# Editing a minibinder against a polyketide cyclase

The starting design is a 70-residue minibinder that rests its first helix against strands and loops of a Mesorhizobium polyketide cyclase.

Target: MNWEQIASDFAWDGYWRDIYVLNTSEADWQVVWDILLEWTPPASFSVSGKIESMPLGVEAALESETGSLLSFYVGPIQLACHFFSAVEIEFDFDPRQVSGKTEVEKLDRFMRLLGDATGKQIILTQENDQEAIIARYSPDLESVVWTALS

Starting binder: QPLRGVMPPTELMRKTIAKVAYRYPDGPGADFLDDDDDLDDDELRAAFFKVLPFLPPHPAQRLLQRALAQ

Structure prediction before any mutation:
């Protein structure tokens, strides 16, 4: 899949895009959290809009449920990790930060990183629509398939 | 009943409010950053309709609007 085939899926339509790690256990959440604890440049954690240190255990972020946000960069793309559910991990990002093949390759690598760490399916979708899949990491293939919606 | 292929309406409203609040710190959602999700259903619906005009039409949002209007 080349950039020209998927570029329209990142066109600004007023909405962000989601990345989900599906069917996570508490251990899967903690593995992903541990990766982000060591992230470079350092991830930024906030509770109710106030910057705070990342706790060692992810359950603290999940138990507070509201106002917790973890922000970090995948290349030039700023991702936000939300804490809406104990059984899936949800990230989102502004599609305007994906301007070409280089950014797609960085998202591909990030999805592979999550898939390798958890052994779970990873999907990149339209905002709040897990049926509108733009890309999927499958553990059986150990690779990301870019499907394009347009 | 929940919309087929989408999350339950309450969950969608909470996610939308939270995401708008983080994306637009000077926008309407910012008023809800300090809440600990203690909003009852009426308050949640009111908060959602305050942020909804700042979002363009979208199939998932349109389906939710129709479901809530019933």
């Amino acid at each position: 899949m080349n950039w020209e085939q998927i570029a329209s899926d990142f066109a600004w339509d007023g909405y962000w895009r989601d990345i989900y790690v599906l069917n996570t256990s508490e251990a899967d959440w903690q593995v992903v959290w541990d990766i982000l604890l060591e992230w470079t440049p350092p991830a930024s954690f906030s509770v109710s809009g106030k910057i705070e240190s990342m706790p060692l255990g992810v359950e603290a972020a999940l138990e507070s449920e509201t106002g917790s946000l973890l922000s970090f960069y995948v290349g030039p793309i700023q991702l936000a990790c939300h804490f809406f559910s104990a059984v899936e991990i949800e990230f989102d990002f502004d599609p305007r930060q994906v301007s070409g093949k280089t950014e797609v390759e960085k998202l591909d690598r990030f999805m592979r990183l999550l898939g390798d760490a958890t052994g779970k399916q990873i999907i990149l979708t339209q905002e709040n629509d897990q049926e509108a899949i733009i890309a999927r990491y499958s553990p059986d293939l150990e690779s990301v398939v870019w499907t394009a919606l347009s | 009943q929940p919309l087929r292929g989408v999350m339950p309406p309450t969950e969608l409203m909470r996610k939308t409010i939270a995401k708008v609040a983080y994306r637009y710190p000077d926008g309407p959602g910012a008023d809800f950053l300090d809440d600990d999700d203690d909003l009852d259903d009426d308050e949640l619906r009111a908060a959602f309709f305050k942020v909804l005009p700042f979002l363009p039409p979208h199939p998932a949002q349109r389906l939710l609007q129709r479901a809530l209007a019933q």

Along that helix, K15 forms a salt bridge with target E90, K19 with D18 and E90, and R23 with D92 and E127. Binder A18 and Y22 pack nearby, while M7 and L12 touch target N128. All structures and outcomes here come from computational prediction, not measurement.

## A18V

Does A18V strengthen predicted binding? Yes, it does, and the edit is kept.

In the first helix, alanine touches only target F84, whereas valine also reaches T66. Binder R14 gains contact with T66 too. The two extra methyl groups probably fill spare room.

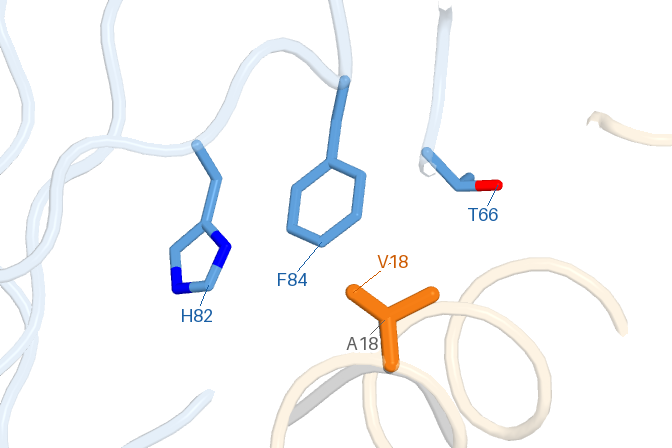
A18V beside target T66, H82 and F84, with the old side chain gray, the new one orange and target residues blue. The close-ups each come from a single predicted structure, whose polar contacts are dashed; the text follows the consensus of the predictions, so the two can differ.

## D37E

What does D37E do to predicted affinity? It has no discernible effect and is not kept.

Binder loop residue D37 lies near the like charge of target E65. Glutamate makes no lasting contact, and binder R14 leaves target T66. Any relief from repulsion seems small or offset.

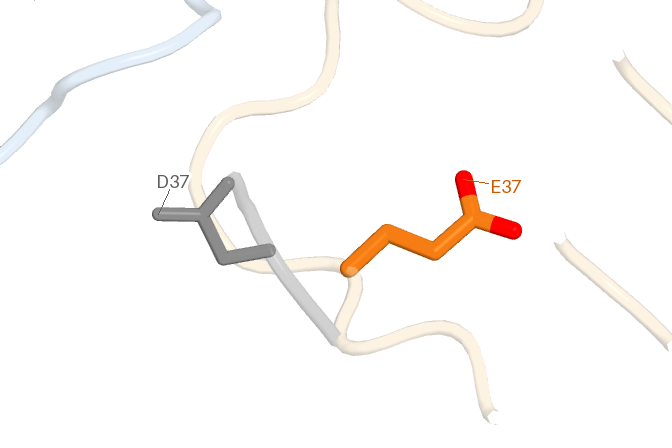
D37E, with the old binder overlaid on the new pose and no target residue near enough to draw.

## D36K

Is the D36K mutant better, worse or the same as the best design so far? Predicted binding is about the same, so D36 stays.

This loop aspartate grazes target T66, and lysine only brushes E65, T66 and G67. It forms no salt bridge, which may be why reversing the charge achieves little.

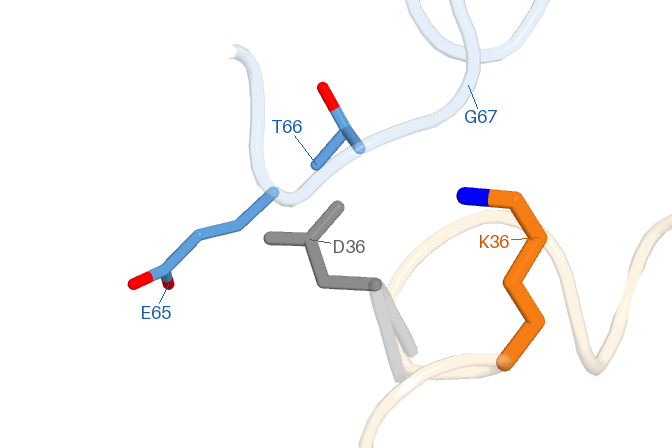
D36K near target E65, T66 and G67, with the old binder overlaid on the new pose.

## P59V

Is P59V predicted to be affinity-enhancing, affinity-reducing or neutral? It comes out affinity-enhancing and joins A18V.

In the fourth helix, valine retains proline's packing against target G14 and Y15 but loses a backbone hydrogen bond to Y15. Binder P56 and L63 also lose contacts. In exchange, binder K19 pairs with target D92, the D35 backbone hydrogen-bonds to target S48, and H58 bonds to the backbone of target D13. The benefit may come from this wider resettling.

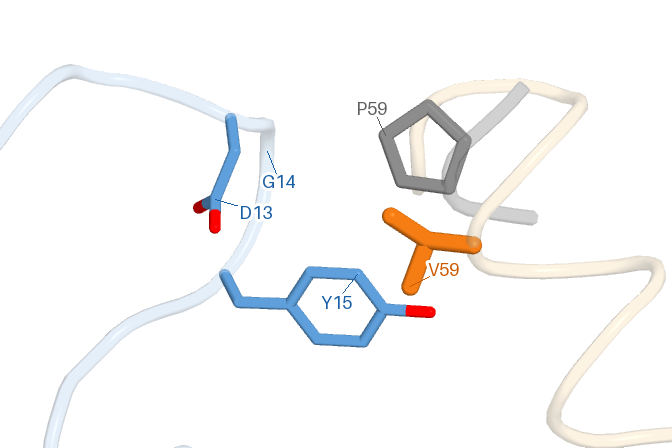
P59V beside target D13, G14 and Y15.

## Y22H and D35S

Is modelled binding worse or better with Y22H and D35S? Neither; it is about unchanged, and both are dropped.

Histidine in the first helix still touches target L69 but lacks tyrosine's hydrogen bond to the G67 backbone. Serine in the loop gives up target V47 and S48 and only skims T66. New packing between binder F32 and target T66 may compensate.

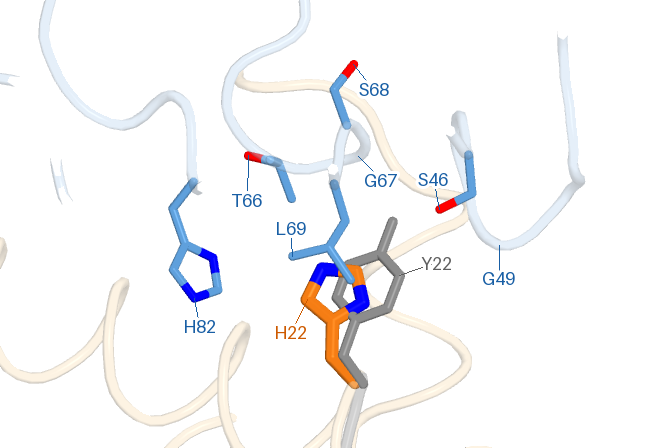
Y22H among target residues including G67, L69 and H82.

## V18A

Does reverting with V18A strengthen predicted binding? No, it gets much weaker, so valine stays.

Alanine keeps target F84 but loses T66, and the hydrogen bonds of binder Y22 and D35 disappear, although Y22 gains target W16 and A80. This supports the idea that valine's bulk helps seat the helix.

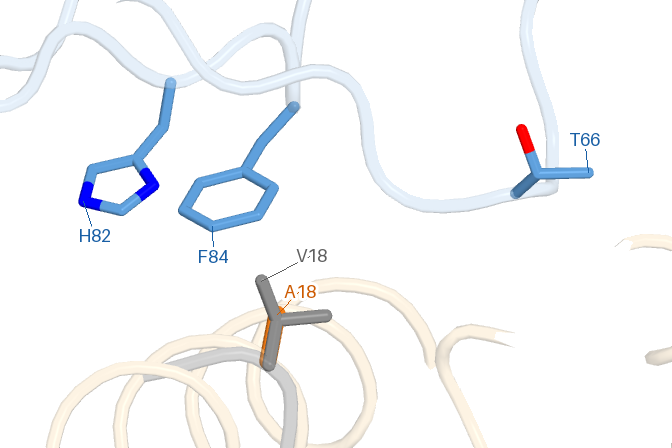
V18A beside target T66, H82 and F84.

## L12H

How does L12H affect predicted affinity? It falls sharply, and L12 stays.

This first-helix leucine rests against target N128, which histidine hardly reaches. A polar, flat ring probably fits less well. New contacts from binder R4 to target L22 and from K19 to target E127 do not rescue the mutant.

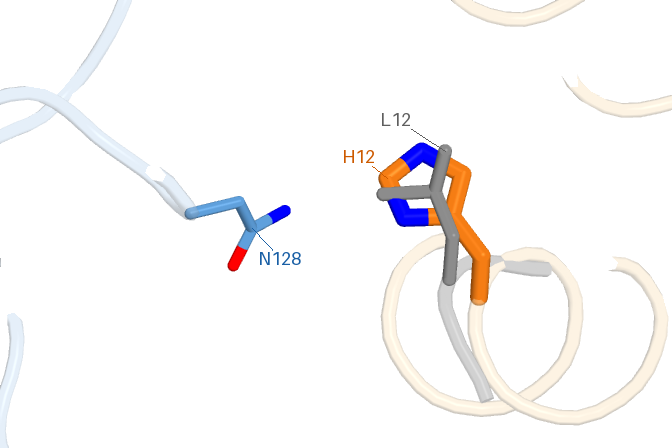
L12H beside target N128.

## R23F

Is R23F better, worse or the same as the best design so far? It is predicted to be far worse and is discarded.

Binder R23 lies against target W16 and forms salt bridges with D92 and E127. With phenylalanine, the binder has no reliable placement. Losing the positive charge is a likely cause, since a ring can pack but cannot form those bridges.

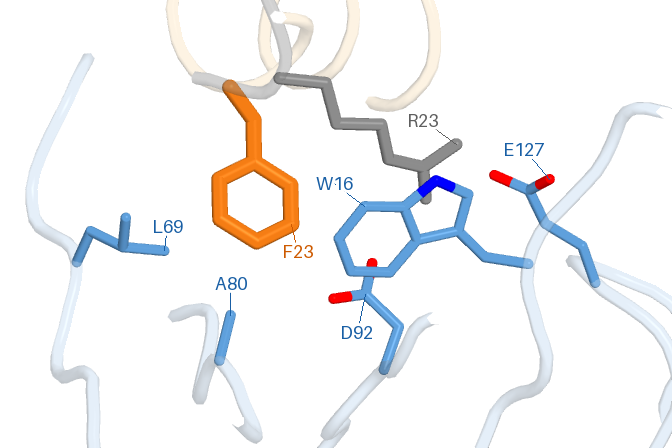
R23F with target residues including W16, D92 and E127.

## K19W and R23I

Are K19W and R23I together expected to enhance affinity, reduce it or be neutral? They greatly reduce predicted affinity, and neither is kept.

The original pair engages target D18, E90, D92 and E127. With two hydrophobic replacements, the binder's position becomes uncertain. Leaving those acids unpaired is a plausible reason, though the edits' shares cannot be separated.

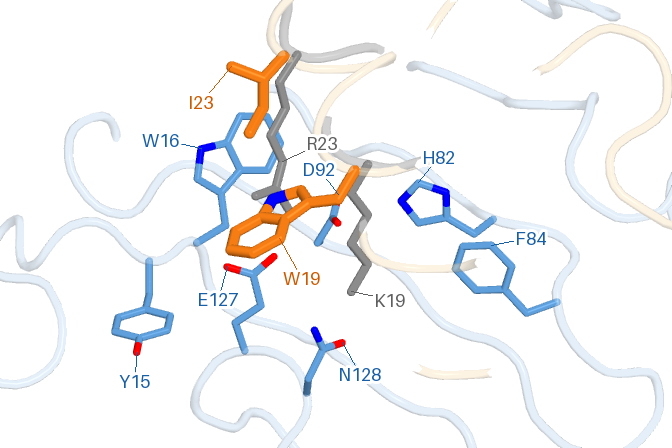
K19W and R23I overlaid on the earlier design's pose, with target residues including W16, F84, D92 and E127.

## P56F

Is predicted binding worse or better with P56F? It is worse, so proline stays.

This loop proline only grazes target G14. Phenylalanine packs against target W12 and G14, while binder D35 loses its bond to target S48. The contacts do not clearly explain the decline; proline's rigidity may help shape the loop.

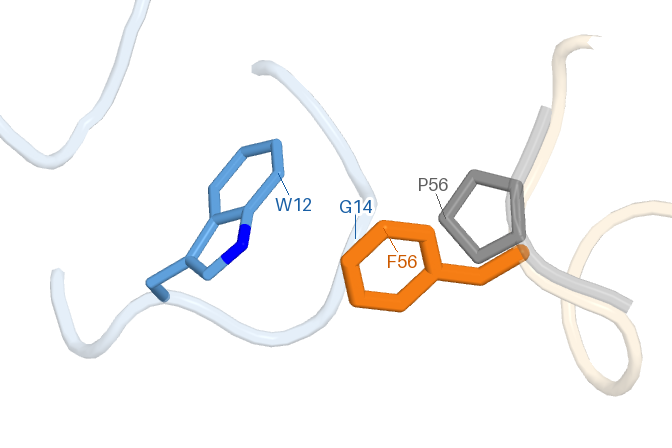
P56F beside target W12 and G14.

## R14P and L33K

Do R14P and L33K strengthen modelled binding? No, it gets far weaker, and both are dropped.

Binder R14 touches target T66, and L33 in the second helix touches target S48. The mutant cannot be placed with confidence. Proline may disrupt the first helix, and lysine puts charge at a packing site, so either could be responsible.

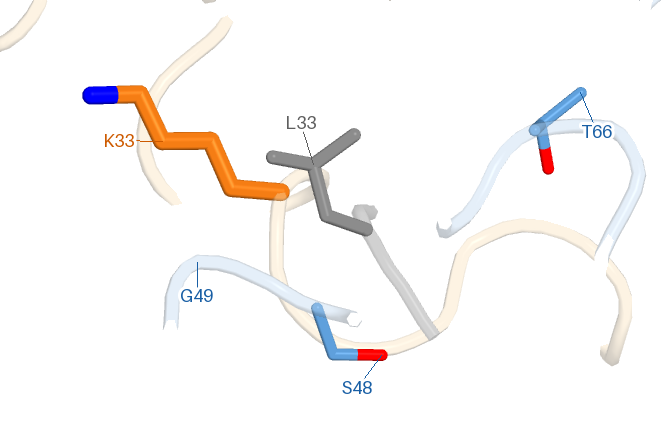
L33K near target S48, G49 and T66.

## Y22W

What effect does Y22W have on computed affinity? None is discernible, so Y22 stays.

Tryptophan keeps target L69, adds S46, G49 and S68, and hydrogen-bonds to the backbone of T66 instead of G67. Binder D35 loses its bond to target S48. There seems to be room for a larger ring but no net reward.

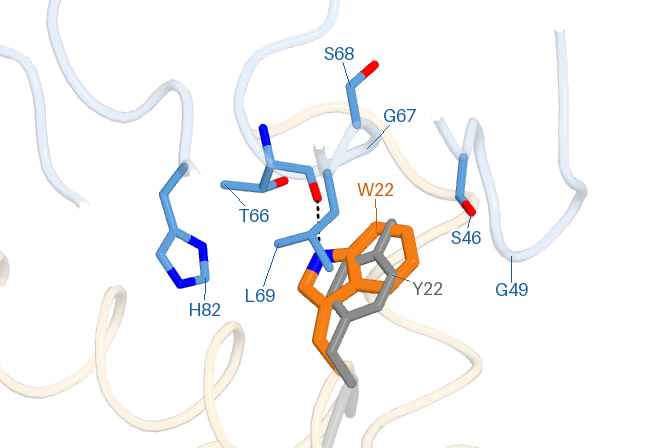
Y22W among target residues including S46, G49, T66, S68 and L69.

## Y22H

Is Y22H alone better, worse or the same as the best design so far? Its predicted binding is about the same, and it is not kept.

Histidine retains target L69, while the hydrogen bonds to target G67 and, from binder D35, to S48 disappear. All three rings tried here touch L69, suggesting that this packing matters more than a particular bond.

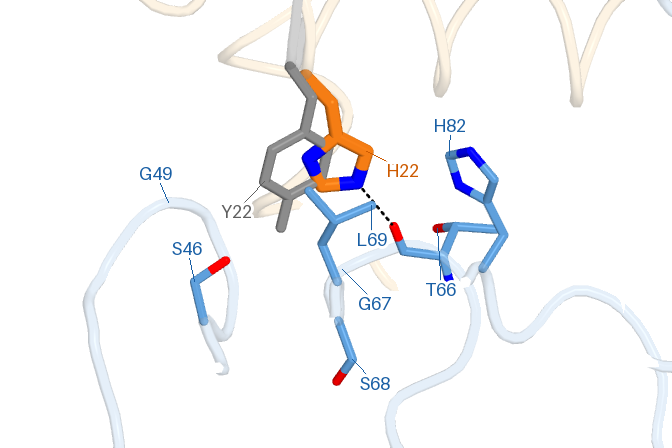
Y22H alone, with target residues including G67, L69 and H82.

## D35Y

Is D35Y predicted to be affinity-enhancing, affinity-reducing or neutral? It is neutral, and D35 stays.

Aspartate contacts target V47 and S48, whereas tyrosine finds no steady partner, and binder D37 now sits near the like charge of target E65. The contacts of D35 appear dispensable.

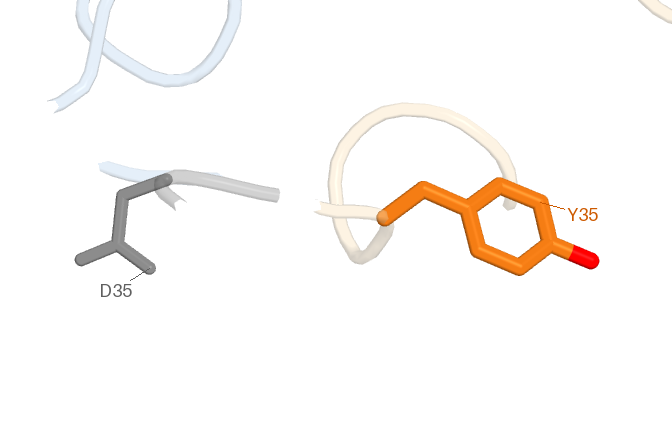
D35Y, with the old binder overlaid on the new pose and no target residue near enough to draw.

## V59I

Is predicted binding worse or better with V59I? It is far worse, so valine stays.

Isoleucine keeps target Y15 but loses G14. The hydrogen bonds from binder H58 to target D13 and from D35 to target S48 also go. One extra carbon may stop this helix from settling closely against the target loop.

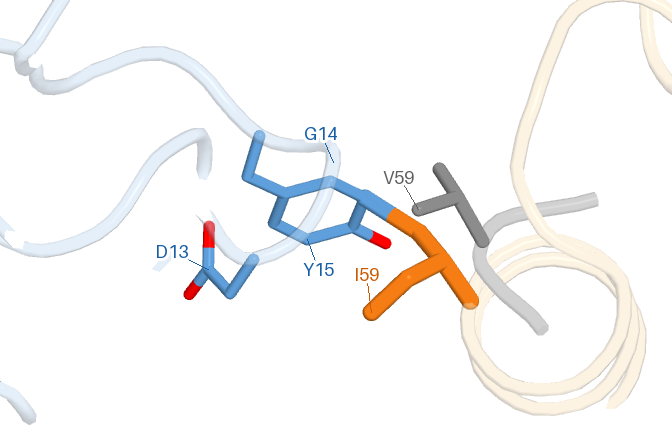
V59I beside target D13, G14 and Y15.

## D36L and R62D

Do D36L and R62D strengthen predicted binding? Yes, they do, and both are carried forward.

In the fourth helix, arginine only skims target Y15, whereas aspartate, a good acceptor, hydrogen-bonds to it. In the loop, D36 has no steady contact, and leucine just brushes target E65 and T66. Binder K19 adds a salt bridge to target E127, and D37 packs against and bonds to target T66, while D35 loses its bond to target S48. Neither edit is tested alone, so the credit belongs to the pair.

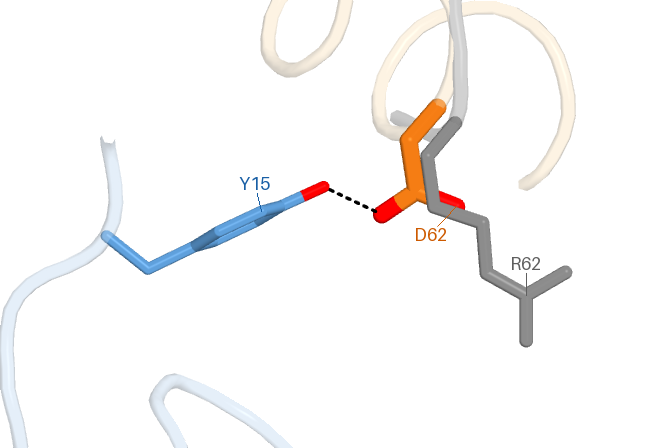
R62D beside target Y15.

## R23V and D38S

How do R23V and D38S affect predicted affinity? It drops steeply, and neither is kept.

Valine still touches target W16 but loses the bridges to D92 and E127. Serine removes a loop charge near target E65 and makes no lasting contact. The binder shifts, and its K19 trades target D18, H82 and E90 for W16. Given R23F, losing arginine is the likelier cause, though D38S is not tested separately.

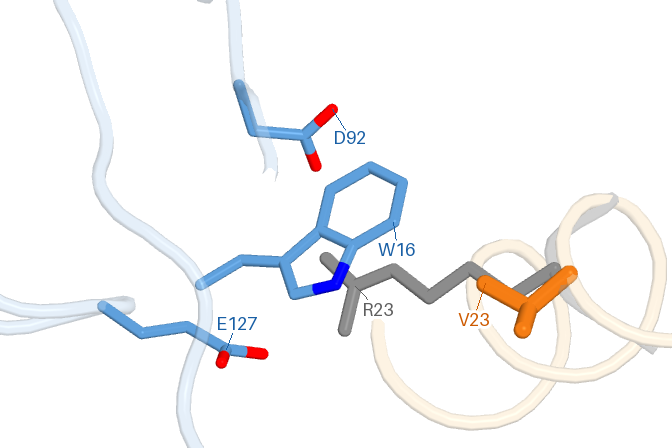
R23V beside target W16, D92 and E127.

## What this target wants from a binder

The best design overall carries A18V, D36L, P59V and R62D. It is predicted to bind far better than the start, with a confidently modelled interface.

Final binder: QPLRGVMPPTELMRKTIVKVAYRYPDGPGADFLDDLDDLDDDELRAAFFKVLPFLPPHVAQDLLQRALAQ

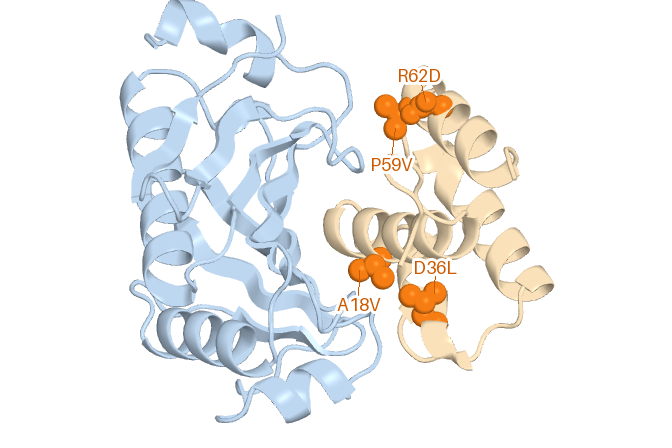
The final complex, with the target pale blue, the binder pale orange and side chains that differ from the start as orange spheres.

The predictions favor long, positive side chains on the first helix, with K15, K19 and R23 facing the target's acidic D18, E90, D92 and E127. Around them, they favor leucine at binder position 12 and valine at 18, while 22 accepts tyrosine, histidine or tryptophan. Against the target's D13 to Y15 loop, they favor binder P56, V59 and, in combination with L36, a hydrogen-bonding D62.

The edits to avoid are those that make the central basic residues hydrophobic, shrink V18, put histidine at 12, or enlarge 56 or 59. Single edits at binder loop positions 35 to 37 change little, and extra contacts alone do not ensure better predicted binding.